Changing an antibody against an Acinetobacter lipoprotein

The target is a lipoprotein from Acinetobacter, or possibly one domain of it. Its site combines strands bearing hydrophobic side chains with loops containing several acidic residues. The binder is an antibody Fv, and all its complexes and binding outcomes here are computed, not measured.

Target sequence: MKKLIFAGLCLSLSTLACAGAKESLVGKRLVLDLPDTECAGLSFAKNGKDAAMYAEMGQCQDPLPLRVKWLDDKTFILIEKVRTNNISPPRSYLYKVQSVNQHYVKLTQIWTGWGDSKDDTLGYYFK

Starting design: VH: QVQLQESGPGLVKPSETLSLTCAVSGYSISSRYVSGWIRQPPGKGLEWIGSILLRGFSSYNPSLKSRVTISVDTSKNQFSLKLSSVTAADTAVYYCAGGNMKDKEKVNWGQGTLVTVSS VL: QSVLTQPPSVSAAPGQKVTISCSGSSSNIGSKGVSWYQQLPGTAPKRLIYDNNKRPSGIPDRFSGSKSGTSATLGITGLQTGDEADYYCGTGGSFFYIVFGGGTKLEIK

A model of the two together, with the target as the first chain:
Amino acid sequence: MKKLIFAGLCLSLSTLACAGAKESLVGKRLVLDLPDTECAGLSFAKNGKDAAMYAEMGQCQDPLPLRVKWLDDKTFILIEKVRTNNISPPRSYLYKVQSVNQHYVKLTQIWTGWGDSKDDTLGYYFK
Amino acid sequence: QVQLQESGPGLVKPSETLSLTCAVSGYSISSRYVSGWIRQPPGKGLEWIGSILLRGFSSYNPSLKSRVTISVDTSKNQFSLKLSSVTAADTAVYYCAGGNMKDKEKVNWGQGTLVTVSS
Amino acid sequence: QSVLTQPPSVSAAPGQKVTISCSGSSSNIGSKGVSWYQQLPGTAPKRLIYDNNKRPSGIPDRFSGSKSGTSATLGITGLQTGDEADYYCGTGGSFFYIVFGGGTKLEIK
């Protein structure tokens, strides 16, 4: 029973009431909805240009810094911000917001790697 | 039965990049499959190198992070390790390991492969 | 230096019981599940215990694990000569980050 709580209608010119997906994520911390997950997920800075990716354990305190580029209201790409090694280009991660409400977000990660693979949709809680 | 098998050169020269591949059979690497590498220098203990979830959530040993890349090729059902700028201290038996993160009981290790860093 | 401290060696006779300790901190053993691994000479590690006290299928019940505070213990009863091996403790939540102890050599006399 996962509802999109954000209204499908902007009732006025108030930008605070608009139910845009980008606006719903900016400034927020998402934690991956999987068992035994404490911190793995994403954060989006209020400036709309910086993000971070968290992995479990040691990475909760040292997330991967990313820059975020919103391609439209529901589509964004995350790109490694600083060099993490000398042998690979910066990784990038392409996402589409499938649904978002007050408590829960579904994000689809578009496969951009080698070979054929399916896009993958995972759920996140707001922290 | 799930089996993991390491492959790659057994000898690597100092300053070069160590590159290993782990082939997974009996299970398809999925979004919940954790792929990892552990090493053991001769006569010494186990050292975790790093792990990756298919879709980019990764953790690396802080002491190795600047030199390590782990990647997954789902079309070959394989994952790999690259360790750059190696020295003699990187001589070790390298193990791949993996399992579904929801099934802690079923974690599989490869048999290990010795990599020697020498001129 | 290992983050998790184990005695370098222990010894016991066949048929006896032995315990192997693993000391850590609140950030590892105190908050994470503990695993134990057996490494026979020349082989890959084999997991004996996960999640503090659970045995994977096929591991006999003479192997047991426990945790109290920031310390964990592997217990082995009915010792057999085939138990002579190195034993490692390790911590990690979802396999993403594993901290290993330095290992304990078990000698069967």

Numbering runs sequentially along each chain. Binder residues are marked heavy or light, and all others belong to the target. Each mutant is built on and compared with the baseline, the best design so far.

The first mutant pairs heavy F57T with light F96L. Put simply, it is predicted to stick to the target less tightly. In the baseline, heavy F57 in CDR-H2 rests against L32, G41, M53 and Y124, while light F96 in CDR-L3 meets E56. The mutant cannot be placed reliably. Losing aromatic surface may explain this, but either change could be responsible.

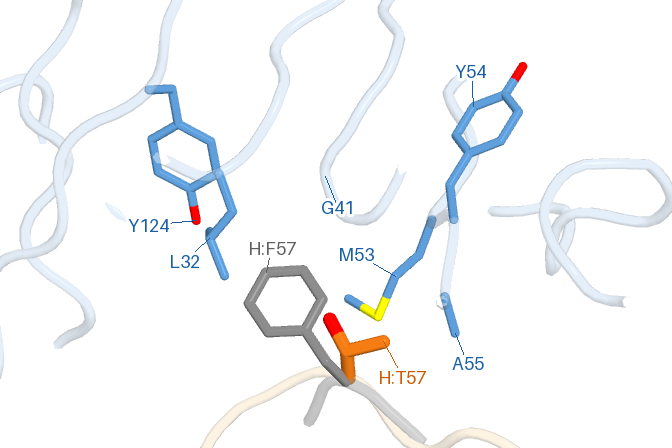
Heavy F57T near target L32, G41, M53 and Y124, with the old side chain gray, the new one orange and target residues blue. Each close-up shows one of several predicted models, with close polar atoms joined by dashes; some don't hold up in repeat predictions, and the text doesn't count them.

With heavy F57V, light G92V and light Y97I, predicted binding is weaker. Valine is hydrophobic but has less reach than phenylalanine. In CDR-L3, light Y97 had touched M57, while light G92 had no lasting partner. The modeled position is again uncertain, so the new contacts are unknown.

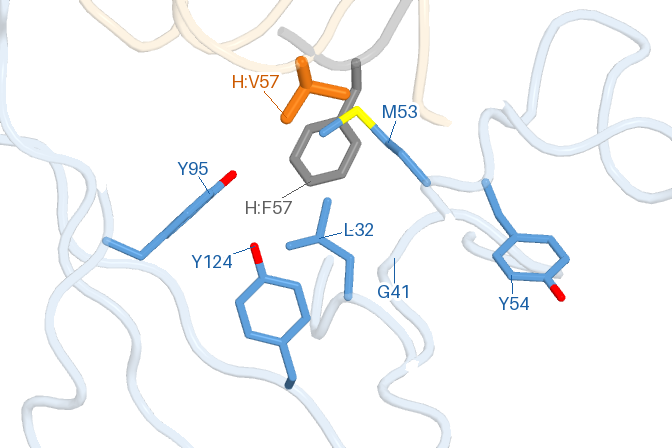
Heavy F57V near target L32, G41, M53 and Y124.

Per the model, heavy S58A probably enhances recognition by a large margin, and it becomes the baseline. This CDR-H2 serine only grazes A55, Q59 and R91, and alanine still grazes A55 and Q59. Nearby, heavy R55 gains a hydrogen bond to the Q109 backbone. Removing the hydroxyl may help the loop settle, though the contacts hardly explain so large a gain.

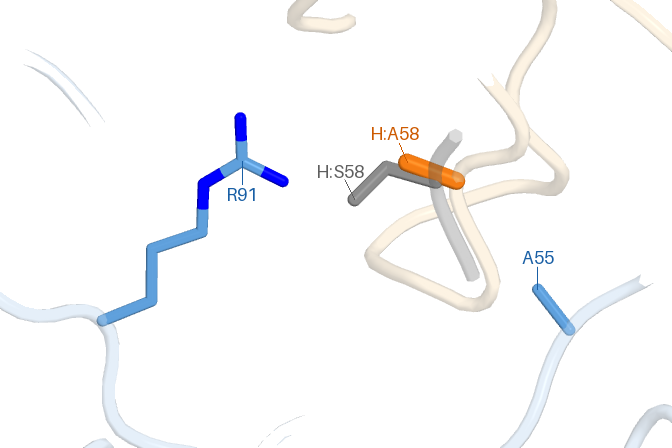
Heavy S58A near target A55 and R91.

The modeled complex suggests that heavy S30N with heavy S31K, both in CDR-H1, greatly loosens binding. Heavy S31 had lain against D120 and L122, its backbone hydrogen bonding to D120. Lysine keeps touching D120 and bonds to the T121 backbone, but gives up the rest. Heavy N30 loses the serine's faint touch on D120, and heavy R55 loses Q109. Larger residues may disturb the fit here.

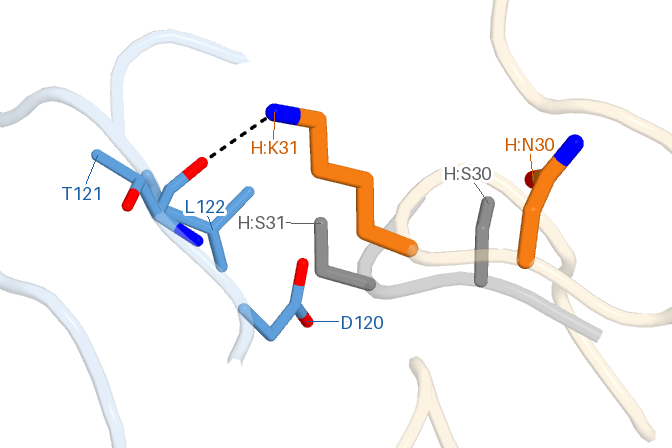
Heavy S30N and S31K near target D120, T121 and L122.

The mutant with heavy L53P, G56D and Y60M is classed as strongly affinity-reducing in the prediction. These positions in and around CDR-H2 make only glancing contacts, yet the binder shifts. Heavy F57 trades L32 and G41 for A55 and L64, and heavy R32 leaves L34. Adding proline and removing glycine both restrict a backbone, which may reshape the loop.

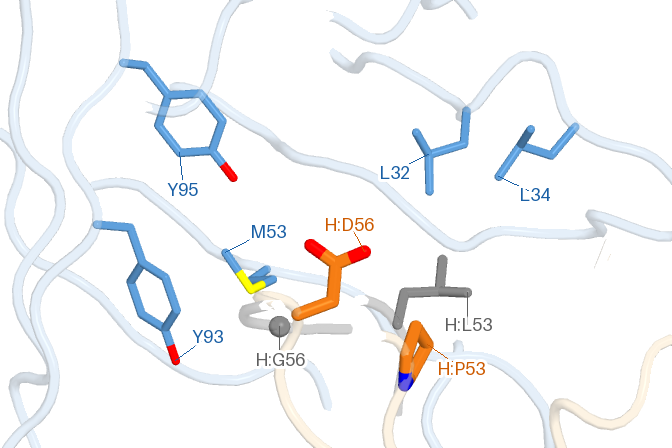
Heavy L53P and G56D near target L32, L34, M53, Y93 and Y95.

Heavy R55G, F57V and K104R together are expected to make the binder stick far less tightly. Glycine removes the arginine that lay against Q109 and W111 and bonded to the Q109 and K118 backbones. Valine replaces the ring at heavy 57. In CDR-H3, arginine keeps the charge that paired heavy K104 with D36, but no dependable arrangement emerges to show whether that bridge survives.

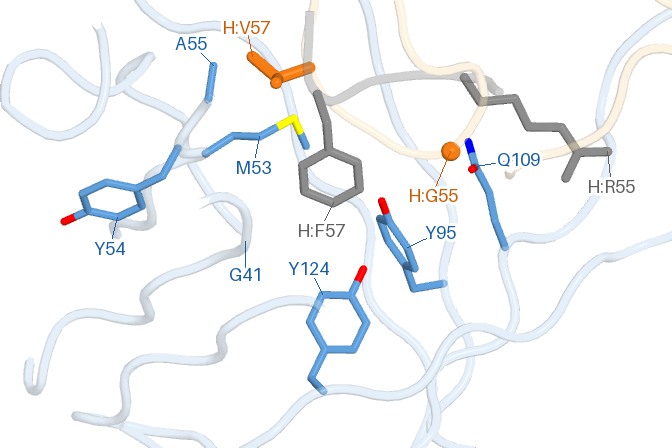
Heavy R55G and F57V near target G41, M53, Q109 and Y124.

After heavy F57G alone, computed binding is much weaker. The baseline ring touches L32, G41, L42, M53 and Y124, and without it the model finds no convincing placement. This isolates the position. The phenylalanine likely anchors the loop by covering a hydrophobic patch, and glycine's flexibility may add to the cost.

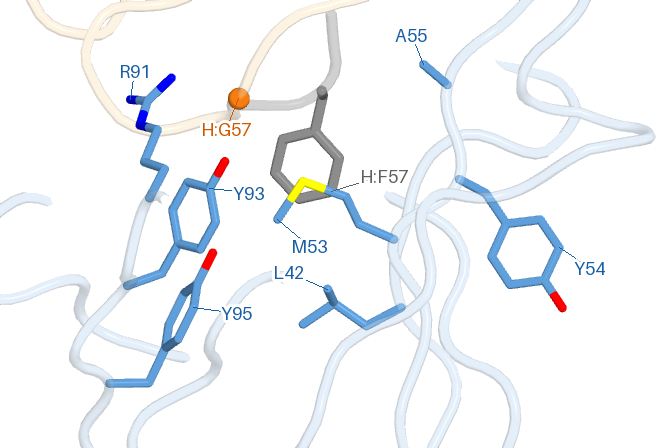
Heavy F57G near target L42, M53, Y54 and Y95.

In the model, light K32Y probably impairs recognition. This CDR-L1 lysine forms a salt bridge with E38. Tyrosine instead leans on M57 and hydrogen bonds to its backbone, while heavy R55 loses Q109 and light Y97 loses E56. The new contacts apparently cannot repay these losses, suggesting that a positive charge suits this spot.

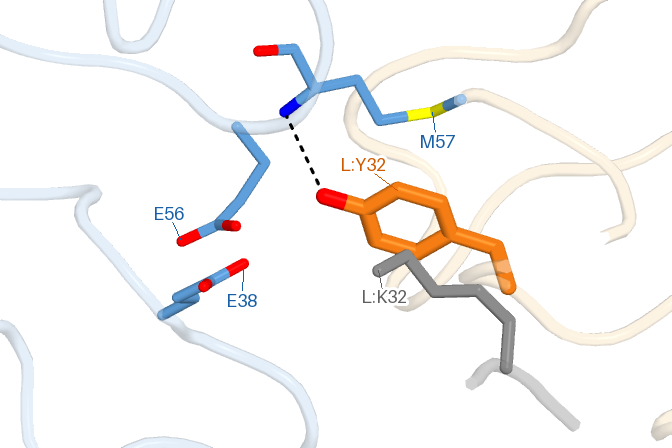
Light K32Y near target E38, E56 and M57.

The modeled complex suggests that heavy R32E with heavy K102R tightens binding, and both enter the baseline. Heavy 32 in CDR-H1 touches L34 before and after. In CDR-H3, lysine had touched only P35, whereas arginine also covers L34, forms a salt bridge with D33 and bonds to its backbone. Heavy R55 gains a bridge to D120, and framework heavy S75 reaches W111 and W114. Arginine's broad, hydrogen-bonding tip offers a plausible explanation, though glutamate may also suit this acidic region less obviously, and their contributions are not separated.

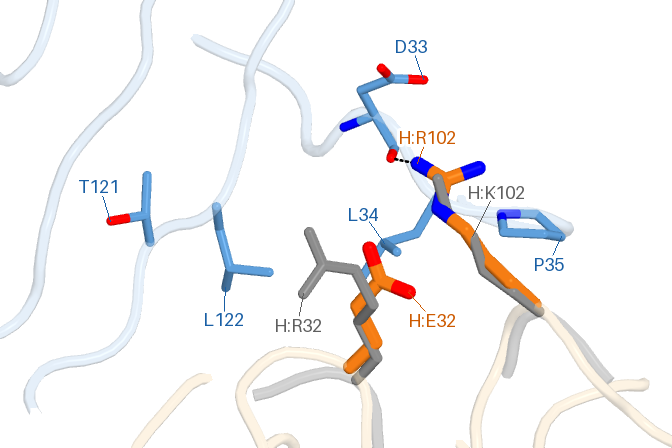
Heavy R32E and K102R near target D33, L34 and P35.

Heavy S30Y, L54V and F57K give a mutant predicted to be strongly affinity-reducing. Heavy Y30 reaches K118, but heavy V54 loses the leucine's contact with D120. Heavy K57 retains M53, leaves the rest of the hydrophobic patch, and moves to A55, P63, L64 and the D62 backbone. A charged side chain seems a poor substitute for the ring.

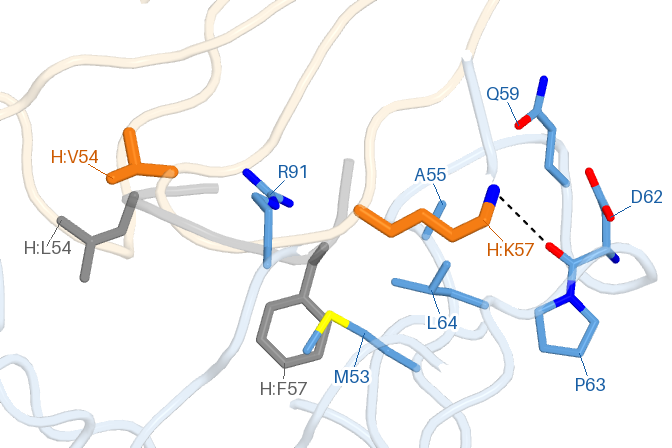
Heavy L54V and F57K near target M53, A55, D62, P63 and L64.

Put simply, heavy R102G with light Y97A should make the modeled binder stick less tightly. Glycine gives up D33 and L34 and merely brushes P35. Light A97 still touches M57 and adds E56, so the lost arginine is the likelier cause, although this mutant does not isolate it.

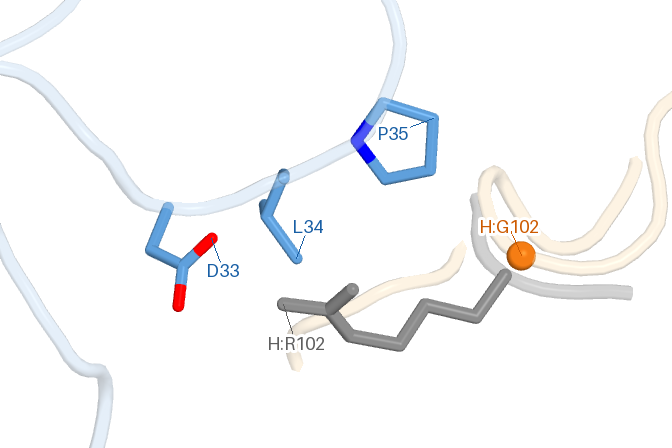
Heavy R102G near target D33, L34 and P35.

With heavy L53I, light S94T and light F96Y, predicted binding is stronger, and all three join the baseline. Heavy I53 keeps L34 but loses L32. Light Y96 meets T37, A40 and E56, as phenylalanine did. Light T94 keeps serine's hydrogen bond to D36, adds another through its backbone, and nestles against P35 and D36. Light G93 and Y97 also engage D36, while a repulsion between it and light D51 disappears. A better fit around D36 may underlie the shared gain.

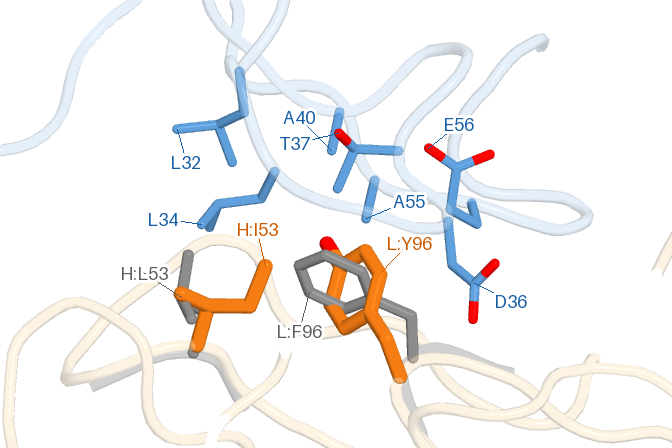
Heavy L53I and light F96Y near target L32, L34, T37, A40 and E56.

Per the model, combining heavy S31R, R55Y and R102Y probably impairs recognition. Heavy R31 keeps D120 and L122 and adds a bond to the T121 backbone. The tyrosines preserve the surface contacts, but heavy 55 loses its D120 bridge and Q109 hydrogen bond, and heavy 102 loses its bonds to D33. Bulk alone seems unable to replace charge.

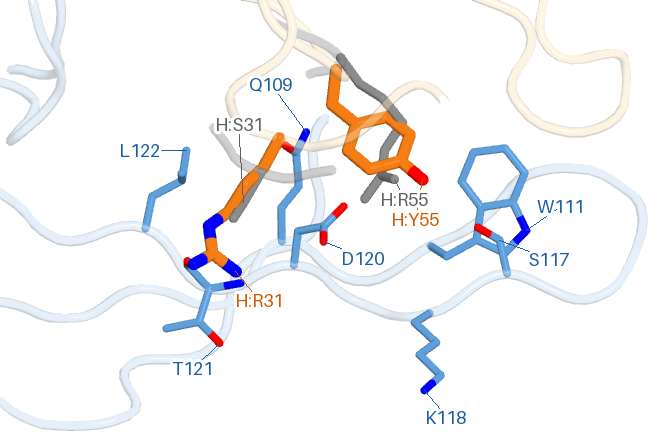
Heavy S31R and R55Y near target Q109, W111, D120, T121 and L122.

The modeled complex suggests that heavy S31W loosens binding. Tryptophan keeps D120 and L122 and adds L34, while heavy R55 swaps close packing with Q109 for a hydrogen bond. These contacts do not explain the decline, though every larger residue tried at heavy 31 appears in a mutant predicted to be weaker.

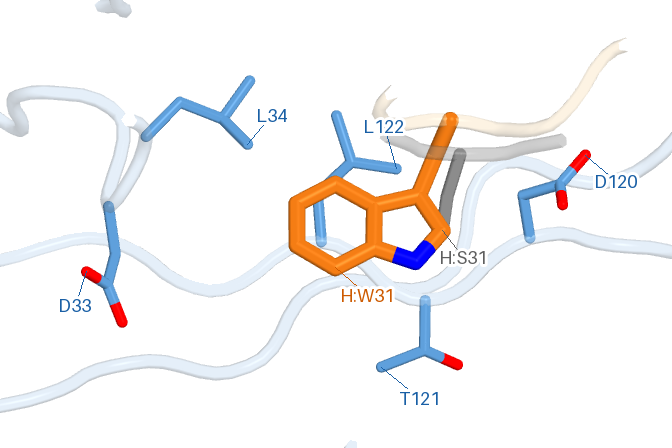
Heavy S31W near target L34, D120 and L122.

The best design carries heavy R32E, L53I, S58A and K102R with light S94T and F96Y. It is predicted to bind far better than the start, with a confidently modeled interface.

Final design: VH: QVQLQESGPGLVKPSETLSLTCAVSGYSISSEYVSGWIRQPPGKGLEWIGSIILRGFASYNPSLKSRVTISVDTSKNQFSLKLSSVTAADTAVYYCAGGNMRDKEKVNWGQGTLVTVSS VL: QSVLTQPPSVSAAPGQKVTISCSGSSSNIGSKGVSWYQQLPGTAPKRLIYDNNKRPSGIPDRFSGSKSGTSATLGITGLQTGDEADYYCGTGGTFYYIVFGGGTKLEIK

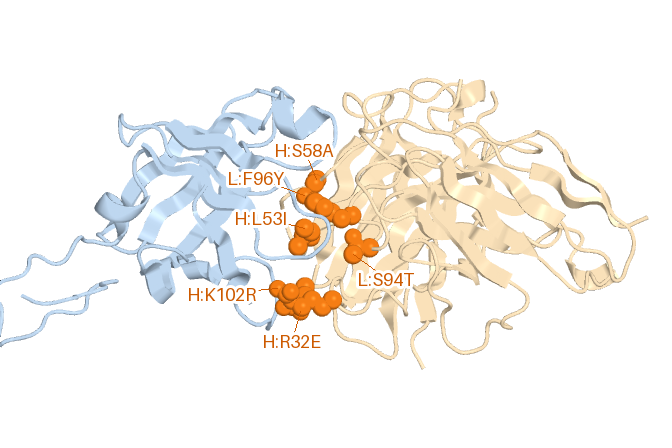
The whole final complex, with the target pale blue, the binder pale orange and side chains that differ from the start as orange spheres.

For this target, the predictions favor phenylalanine at heavy 57 against the patch of L32, G41, L42, M53 and Y124, with alanine beside it at heavy 58. They favor positive charges facing the acidic residues: heavy R55 at D120, heavy R102 at D33 and light K32 at E38. Heavy K104 also pairs with D36, though it is never tested alone. In CDR-L3, the favored combination places light T94 against D36 and tyrosines at light 96 and 97. Heavy 31 appears best left small. The predictions argue against shrinking or charging heavy 57, disturbing the CDR-H2 backbone, and trading salt bridges for aromatic bulk.